Biochemist: One tyrosine on this target touches both helices of the starting minibinder. The target is a Bacillota tRNA methyltransferase, possibly just one domain of it.

Target: MSTFIKGLIKNKLKQISVDELVNYGKEYGFTLTQTEAKQIINYLHQKPIDPFTSNGREVMFRDLARITDLETARKAQKVFYKLIKSYGVEHLFDE

Starting binder: SPPSSSLSSRSRRFAQGFLSYLAKIMDEIIEAENGGPDSEEAKKKKAEFRKEFREIFDEVFDEDN

This is the structural model for those sequences.
């Protein structure tokens, strides 16, 4: 069950366009530039990182720290963990 | 300390985009658990998620006062 759902989600993530990411940001109340969204998409498509695994998340947030700074990456990771905890989906991220 | 330029603003926006990409995971889970993307219940829960995401983001990024 969970392996199937993770596979579907990973495939959908790989298909997210720059324009779609800008639009998702707007839905969450954020204002991303096309340039910022392009950089994020280029990074995520160049490295097919698995957000459901501990190693995949470690690489993502380490790279975010390199792109921005350590404090920004720590806070972003904290937000992510708070969200998965709030929605009770930690079991999908135990790998 | 206050930035003399929009440097922290750029880092904040980059984090917003990174997390927006990951937040798509939650949208997909909500849809799968609530009868698909066209379900009124899924739409309602995604709206609640969007509000919570913004609140948590602001709380964490403003947490150091």
């Amino acid at each position: 069950m969970s392996t199937f759902i993770k596979g579907l989600i990973k495939n959908k993530l790989k298909q997210i366009s720059v324009d779609e990411l800008v639009n998702y940001g707007k839905e969450y109340g954020f204002t991303l530039t096309q340039t910022e969204a392009k950089q994020i998409i280029n990074y995520l498509h160049q490295k097919p990182i698995d957000p459901f695994t501990s190693n995949g998340r470690e690489v993502m947030f380490r790279d975010l720290a390199r792109i921005t700074d350590l404090e920004t990456a720590r806070k972003a990771q904290k937000v992510f963990y708070k969200l998965i905890k709030s929605y009770g989906v930690e079991h999908l991220f135990d790998e | 300390s206050p930035p003399s330029s929009s440097l922290s603003s750029r880092s904040r926006r980059f984090a917003q985009g990174f997390l927006s990409y990951l937040a798509k995971i939650m949208d997909e889970i909500i849809e799968a658990e609530n009868g698909g993307p066209d379900s009124e219940e899924a739409k309602k829960k995604k709206a609640e998620f969007r509000k919570e995401f913004r609140e948590i983001f602001d709380e964490v990024f403003d947490e150091d006062n």

Structural biologist: That is target Tyr28. All the structures and outcomes here are model predictions, untested by experiment. Substitutions are always in the binder, and the residues they touch are the target's. Each candidate is compared with the parent sequence, the best design so far.

Biochemist: Take p.Arg13Leu, p.Leu19Ala and p.Tyr21Leu in helix 1, with p.Asp64Glu in the tail. Arg13 and Asp64 form salt bridges with Glu36 and Lys75. Leu19 touches Ala76, Val79 and Phe80, while Tyr21 lies against Leu13, Ile16, Ile41 and Leu44. Worth making?

Structural biologist: Probably not; predicted binding falls sharply. Both salt bridges go, Ala19 reaches only Phe30, and Leu21 shifts toward target Leu21 and Ile40. Smaller side chains plausibly underfill the hydrophobic surface, though no single substitution can be blamed.

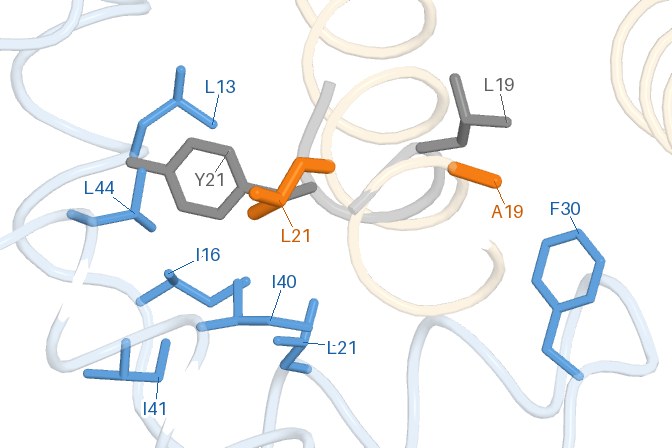
Binder p.Tyr21Leu and p.Leu19Ala near target Leu13, Phe30 and Leu44, with old side chains gray, new ones orange and target residues blue. Each close-up shows one of several predicted models, with close polar atoms joined by dashes; the discussion ignores those that don't recur across predictions.

Biochemist: What do p.Ser11Ala, p.Phe14Ile, p.Ser20Thr and, in helix 2, p.Ile56Thr do to predicted affinity? Ser11 hydrogen-bonds to Asp69, Phe14 meets Ile40, Leu64, Ile67 and Thr68, Ser20 touches Tyr28, and Ile56 touches Val79, Lys82 and Leu83.

Structural biologist: Nothing meaningful; modelled affinity holds steady. Ala11 loses the bond and Ile14 loses Leu64, but Thr20 adds Leu21 and Tyr24, and Thr56 keeps the same neighbours. Small losses and gains may cancel.

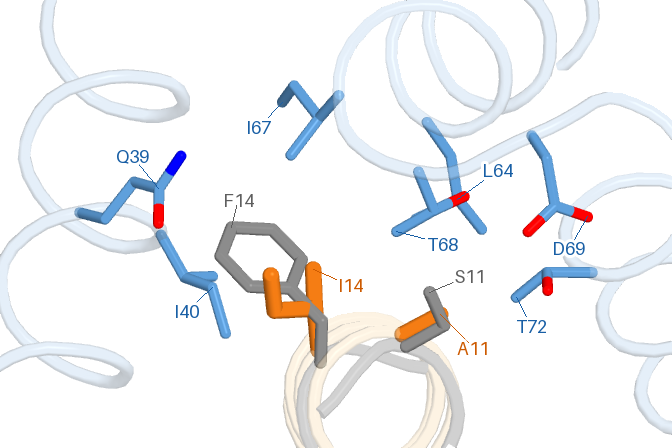
Binder p.Phe14Ile and p.Ser11Ala near target Ile40, Leu64 and Asp69.

Biochemist: Is combining p.Ser20Thr, p.Ala23Gly and p.Ile25Leu neutral? Ser20 and Ala23 rest against Tyr28; Ile25 sits among Ile9, Leu13, Pro51, Phe52 and Phe93.

Structural biologist: Yes, neutral in the prediction. Thr20 broadens its contacts, Gly23 only grazes Tyr28, and Leu25 trades Ile9 for Phe80. That pocket seems to accept either isomer.

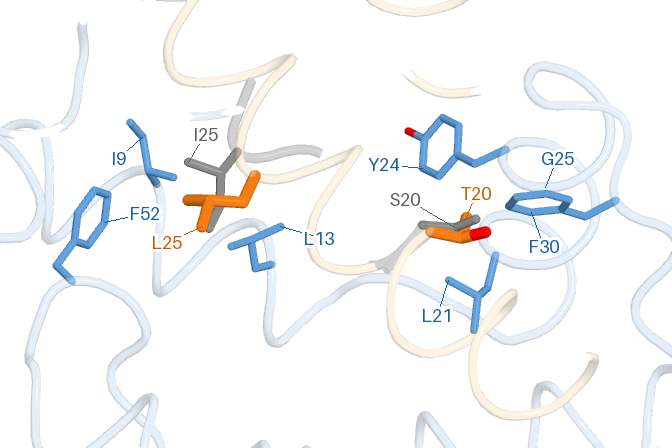
Binder p.Ile25Leu and p.Ser20Thr near target Ile9, Tyr24 and Phe52.

Biochemist: Is a candidate with p.Arg10Tyr, p.Gln16Val, p.Ser20Ile and p.Lys24Leu expected to be stronger than the parent sequence? Arg10 has no steady partner, Gln16 touches Phe30, Ser20 touches Tyr28, and Lys24 hydrogen-bonds to Tyr24.

Structural biologist: No, it is predicted to be weaker. Tyr10 bonds to Gln39, Val16 keeps Phe30, and Ile20 adds Leu21 and Tyr24. Leu24 stays in place but cannot make the hydrogen bond. That may contribute, though the contacts don't clearly explain the decline.

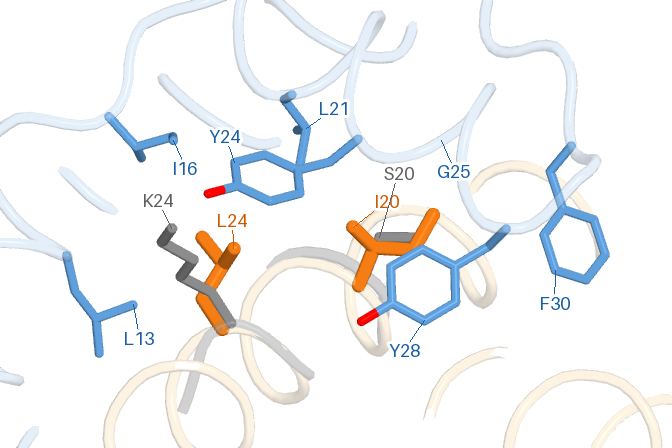
Binder p.Ser20Ile and p.Lys24Leu near target Leu21, Tyr24 and Tyr28.

Biochemist: I'm thinking about p.Arg10Met and p.Ser20Ala, with p.Lys45Arg and p.Phe61Val in helix 2. Arg10 is unpartnered, Ser20 meets Tyr28, Lys45 brushes Tyr87, and Phe61 covers Lys75, Ala76 and Val79. Worth it?

Structural biologist: Probably not; a large drop in binding is predicted. Met10, Ala20 and Arg45 make only glancing contacts, and Val61 keeps just a backbone bond to Lys75. My main suspect is the missing ring, since valine is too short to cover that patch.

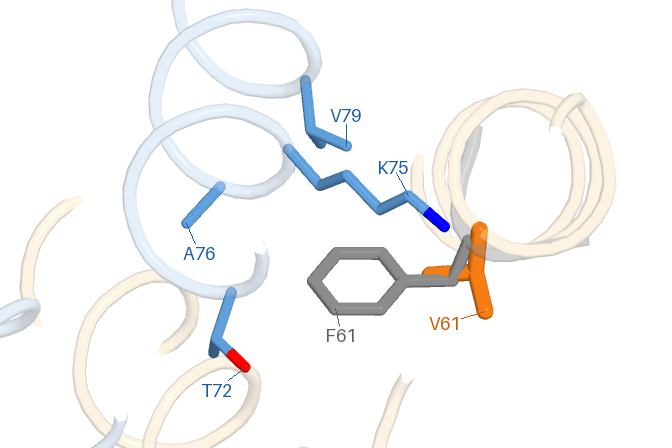
Binder p.Phe61Val near target Lys75, Ala76 and Val79.

Biochemist: How do p.Glu52Arg, p.Phe53Met and p.Arg54Lys affect modelled affinity? Glu52 hydrogen-bonds to Ser86 and Tyr87, Phe53 lies among Tyr28, Phe30, Val79 and Leu83, and Arg54 skims Tyr28 and Gly29.

Structural biologist: Computed affinity hardly moves. Arg52 loses the bonds, Met53 gives up Val79, and Lys54 settles against Tyr28, Gly29 and Phe30. Flexible, hydrophobic methionine appears to stand in adequately for the ring.

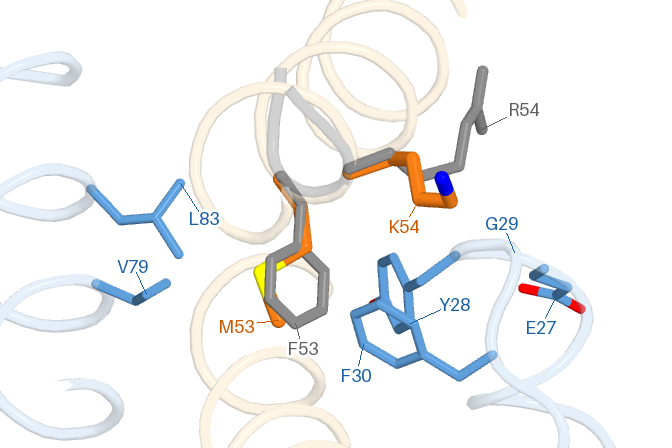
Binder p.Phe53Met and p.Arg54Lys near target Tyr28, Phe30 and Leu83.

Biochemist: Are p.Ser20Met, p.Asp27Ile and p.Ile56Tyr neutral together? Ser20 touches Tyr28, Asp27 bonds to it while sitting near the like-charged Glu27, and Ile56 touches Val79, Lys82 and Leu83.

Structural biologist: Yes, as modelled. Met20 extends to Phe30 and Leu32, Ile27 sheds both repulsion and bond, and Tyr56 leaves Val79 but bonds to Ser86. Positions 20 and 56 evidently have room, yet filling it brings no net gain here.

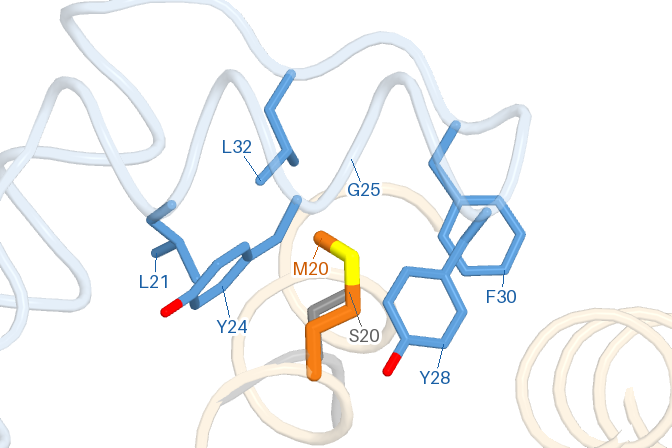
Binder p.Ser20Met near target Tyr28, Phe30 and Leu32.

Biochemist: Are p.Leu7Val, p.Lys24Gln, p.Arg54Lys and p.Glu63Ala expected to make a stronger binder? Leu7, in the opening loop, has no steady partner. Lys24 meets Leu13, Ile16 and Tyr24, Arg54 skims Tyr28 and Gly29, and Glu63 in the tail pairs with Lys78.

Structural biologist: Yes, stronger by prediction, and all four carry forward into the new parent sequence. Val7 touches Glu71, Thr72 and Lys75, Gln24 keeps Leu13 and Tyr24, Lys54 meets Gly29 and Phe30, and Ala63 exchanges the salt bridge for a backbone bond to Lys75. Better-seated ends may help, but the credit is shared.

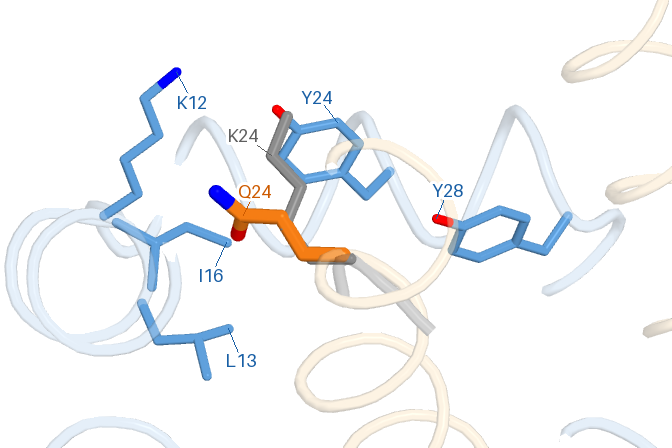
Binder p.Lys24Gln near target Leu13, Ile16 and Tyr24.

Biochemist: Would p.Ser11Ala, p.Ser20Thr and p.Glu33Gln be worthwhile? Ser11 bonds to Asp69, Ser20 touches Tyr28, and Glu33, farther along helix 1, has no steady partner.

Structural biologist: Not for binding; no change is expected. Ala11 keeps Thr68 and Thr72 without the bond, Thr20 adds Leu21 and Tyr24, and Gln33 stays free. The Asp69 bond looks dispensable.

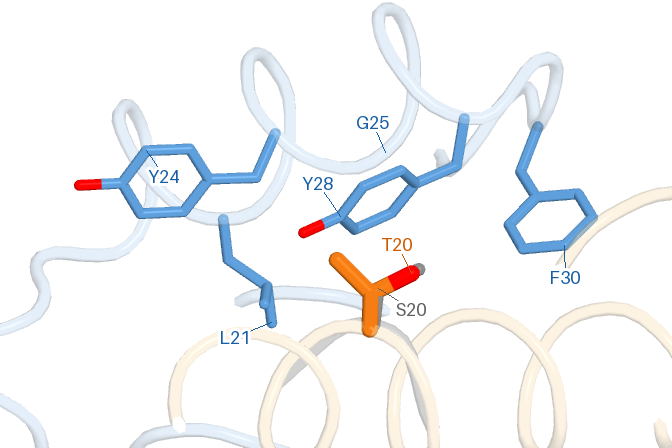
Binder p.Ser20Thr near target Leu21, Tyr24 and Tyr28.

Biochemist: What happens to computed affinity with p.Ser6Lys, p.Arg13Trp and p.Phe49Ile? Ser6 grazes Glu71, Arg13 bonds to Glu36 and the Thr31 backbone, and Phe49 in helix 2 spans Leu83 and Tyr87.

Structural biologist: Predicted affinity goes down. Lys6 finds no partner. Trp13 touches Ile40 and hydrogen-bonds to Glu36, losing the charge pairing and the Thr31 bond, while Ile49 loses Leu83. Added bulk at 13 or shorter reach at 49 could be responsible.

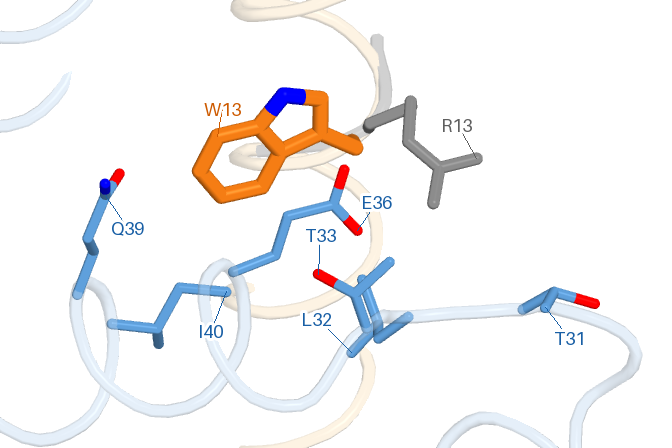
Binder p.Arg13Trp near target Thr31, Glu36 and Ile40.

Biochemist: Is the set p.Ile25Gln, p.Arg50Gln, p.Glu52Arg and p.Val60Ile neutral? Ile25 meets Ile9, Leu13, Pro51 and Phe52. Arg50 pairs with Glu27, Glu52 bonds to Ser86 and Tyr87, and Val60 touches Lys75, Lys78, Val79 and Lys82.

Structural biologist: No, it is predicted to be detrimental. Gln25 loses Pro51 and Phe52, Gln50 the salt bridge, Arg52 its bonds, and Ile60 Lys82. Arg52 appears in an earlier neutral candidate, so I lean toward blaming the polar amide in the hydrophobic pocket at 25.

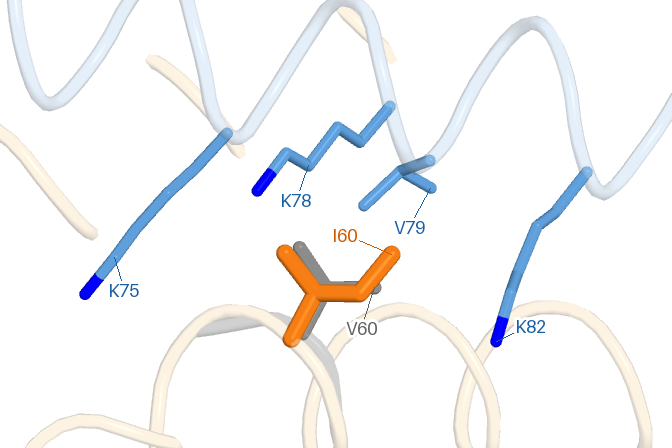
Binder p.Val60Ile near target Lys75, Val79 and Lys82.

Biochemist: Is a candidate carrying p.Gly17Met, p.Leu19Trp and p.Ile56Ser predicted to bind more strongly? Gly17 lies faintly against Leu21, Leu32 and Ile40, Leu19 touches Ala76 and Val79, and Ile56 touches Val79, Lys82 and Leu83.

Structural biologist: No, it is modelled as far weaker. Met17 presses against Leu32 and Ile40, Trp19 adds Phe30, and Ser56 merely brushes Val79. Binder Val7 and Ser11 lose contacts too, so the added bulk may displace helix 1, while serine leaves its patch uncovered.

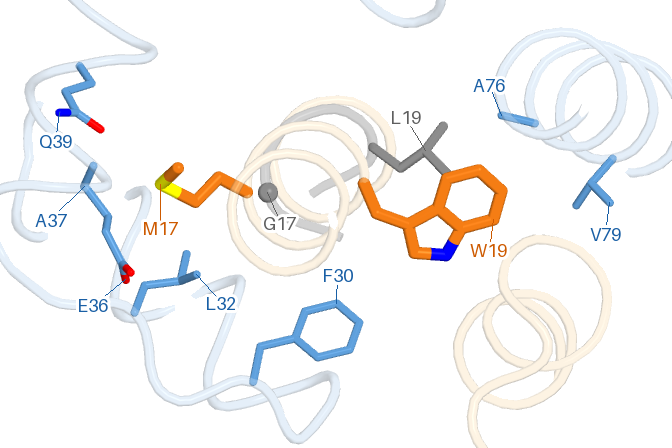
Binder p.Leu19Trp and p.Gly17Met near target Phe30, Leu32 and Val79.

Biochemist: Consider p.Ile25Leu, p.Met26Leu and p.Asp27Glu. Ile25 meets Ile9, Leu13, Pro51 and Phe52, Met26 touches Tyr87 and Val89, and Asp27 now only skims Tyr24 and Tyr28. Worth it?

Structural biologist: Probably, yes. A gain in binding is predicted, and this becomes the parent sequence. Leu25 trades Ile9 for Phe93, Leu26 moves onto Phe80, Leu83 and Phe93, and the longer Glu27 hydrogen-bonds to Tyr28. A better fit against that hydrophobic cluster is a plausible cause.

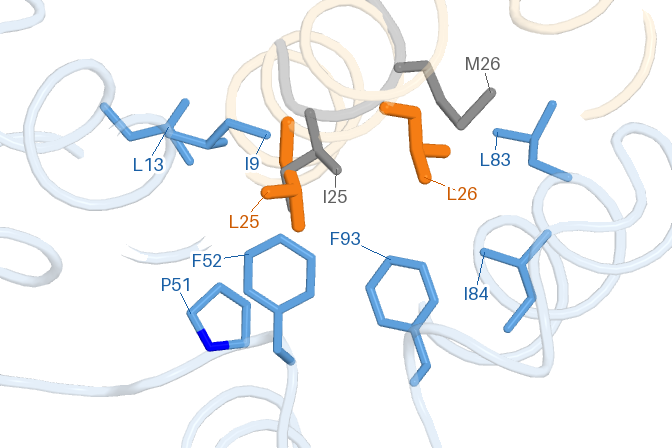
Binder p.Ile25Leu and p.Met26Leu near target Phe52, Leu83 and Phe93.

Biochemist: What do p.Ser20Thr, p.Gln24Lys, p.Glu27Val and p.Lys54Arg do to modelled affinity? Ser20 touches Tyr28, Gln24 and Glu27 both bond to it, and Lys54 meets Gly29 and Phe30.

Structural biologist: Nothing appreciable is predicted. Thr20 spreads toward Leu21, Lys24 bonds to Tyr24 instead, Val27 nearly loses Tyr28, and Arg54 bonds to its backbone. The polar contacts here seem interchangeable.

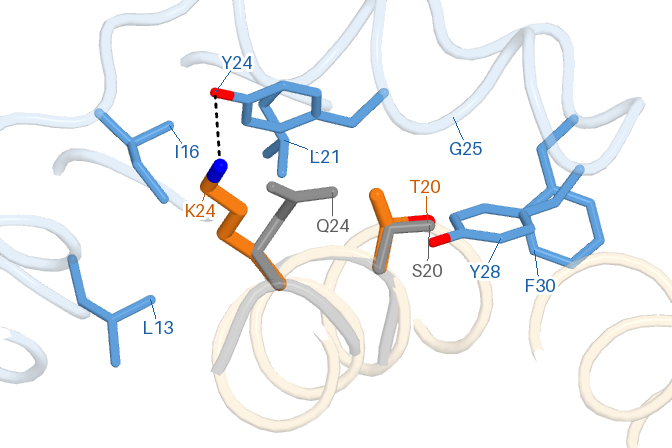
Binder p.Ser20Thr and p.Gln24Lys near target Leu13, Tyr24 and Tyr28.

Biochemist: Is it neutral to make p.Ser11Ala, p.Phe14Met and p.Ser20Thr? Ser11 bonds to Asp69, Phe14 touches Gln39, Ile40, Leu64, Ile67 and Thr68, and Ser20 touches Tyr28.

Structural biologist: Yes, neutral as computed. Ala11 drops the bond, Thr20 adds Leu21 and Tyr24, and Met14 meets Glu36, Ile40 and Thr68. Binder Phe18 picks up Ile40 and Ile67, perhaps compensating for the lost ring.

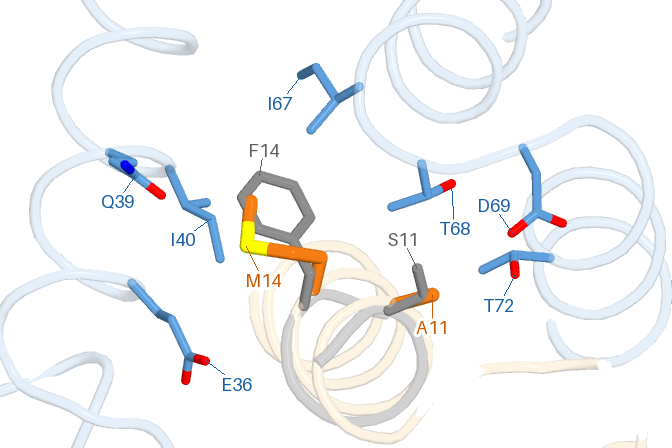
Binder p.Phe14Met and p.Ser11Ala near target Ile40, Thr68 and Asp69.

Biochemist: Are p.Ser20Thr, p.Ile56Thr and p.Ala63Glu predicted to give a stronger binder? Ser20 meets Tyr28, Ile56 touches Val79, Lys82 and Leu83, and Ala63 makes a backbone bond to Lys75.

Structural biologist: No, an equivalent one in the model. Thr20 gains its usual neighbours, Thr56 loses Leu83, and Glu63 regains the Lys78 salt bridge. Either tail arrangement appears acceptable.

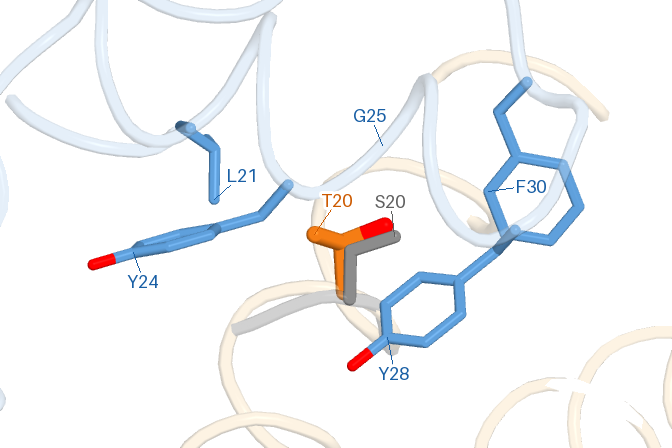
Binder p.Ser20Thr near target Leu21, Tyr24 and Tyr28.

Biochemist: Is it worth making p.Ser20Thr, p.Ile56Thr and p.Ala63Glu alongside p.Phe53Met? Phe53 touches Tyr28, Phe30, Val79 and Leu83.

Structural biologist: Not for binding, which is expected to stay level. Met53 loses only Val79, and the others behave much as before. This pair of candidates isolates the methionine, suggesting that position 53 doesn't need an aromatic ring.

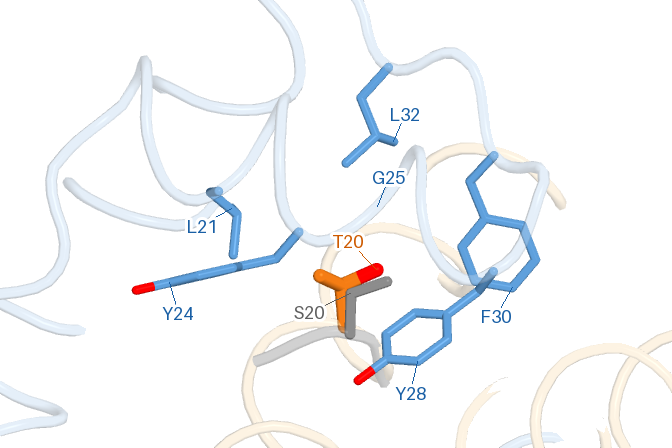
Binder p.Ser20Thr near target Gly25, Tyr28 and Leu32.

Biochemist: How does computed affinity respond to p.Arg13His, p.Tyr21Phe and p.Glu28Arg? Arg13 pairs with Glu36, Tyr21 bonds to the Leu13 backbone, and Glu28 pairs with Lys12.

Structural biologist: It holds steady in the prediction. His13 only grazes Leu32 and Glu36, Arg28 keeps just Ile9, and Phe21 retains Leu13, Ile16 and Leu44 without the bond. The ring probably matters more than its hydroxyl or those salt bridges.

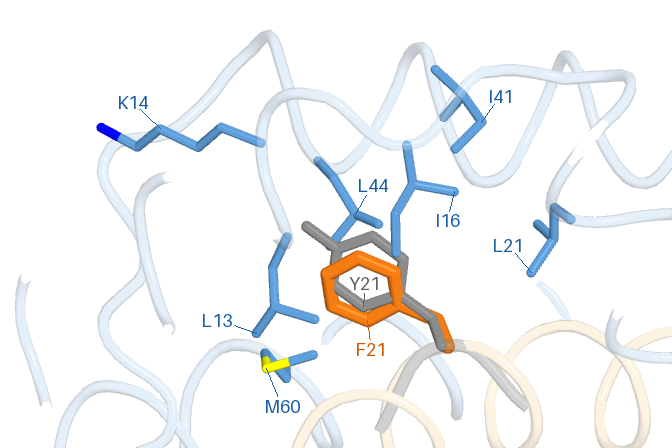
Binder p.Tyr21Phe near target Leu13, Ile16 and Leu44.

Biochemist: Are p.Val7Leu, p.Gln24Lys, p.Leu25Ile and p.Glu27Val neutral together? Val7 now only skims Glu71, Thr72 and Lys75, Gln24 and Glu27 bond to Tyr28, and Leu25 meets Leu13, Pro51, Phe52 and Phe93.

Structural biologist: Yes, they are predicted to be neutral. Leu7 detaches, Lys24 touches Leu13 and Ile16, Val27 grazes Tyr28, and Ile25 regains Ile9. That hints at Leu26 behind the earlier gain, although it is never changed alone and loses Phe80 and Phe93 here.

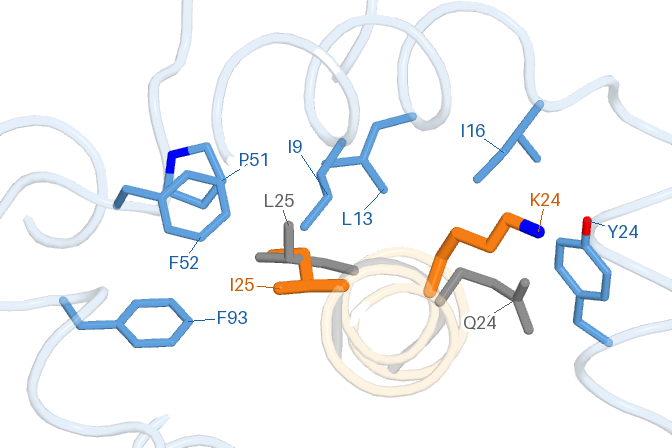
Binder p.Leu25Ile and p.Gln24Lys near target Ile9, Leu13 and Phe93.

Biochemist: Which design comes out best overall?

Structural biologist: The one carrying p.Leu7Val, p.Lys24Gln, p.Ile25Leu, p.Met26Leu, p.Asp27Glu, p.Arg54Lys and p.Glu63Ala. It is predicted to bind better than the start, with a confidently modelled interface.

Final binder: SPPSSSVSSRSRRFAQGFLSYLAQLLEEIIEAENGGPDSEEAKKKKAEFRKEFKEIFDEVFDADN

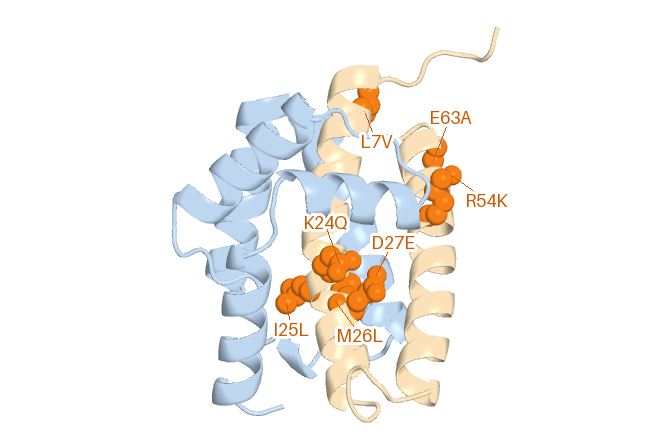
The final complex, with the target pale blue, the binder pale orange and side chains that differ from the start as orange spheres.

Biochemist: So what does this target want from a binder?

Structural biologist: The predictions favor a continuous hydrophobic face on helix 1: a sizeable nonpolar residue at 14, an aromatic ring at 21, leucine at 19 and 26, and leucine or isoleucine at 25. Binder Phe18 and Leu22 contact target Met60 and Phe61, but are never varied. On helix 2, they favor phenylalanine at 49 and 61, and phenylalanine or methionine at 53, against target Tyr28 and Phe30. Positions 11, 20, 24, 27, 54 and 63 allow some variety, and several salt bridges look optional.

Avoid bulk at 17, much smaller or larger residues at 19, a polar side chain at 25, serine at 56, and losing the rings at 21, 49 or 61. Each of those warnings is an inference from candidates with several substitutions.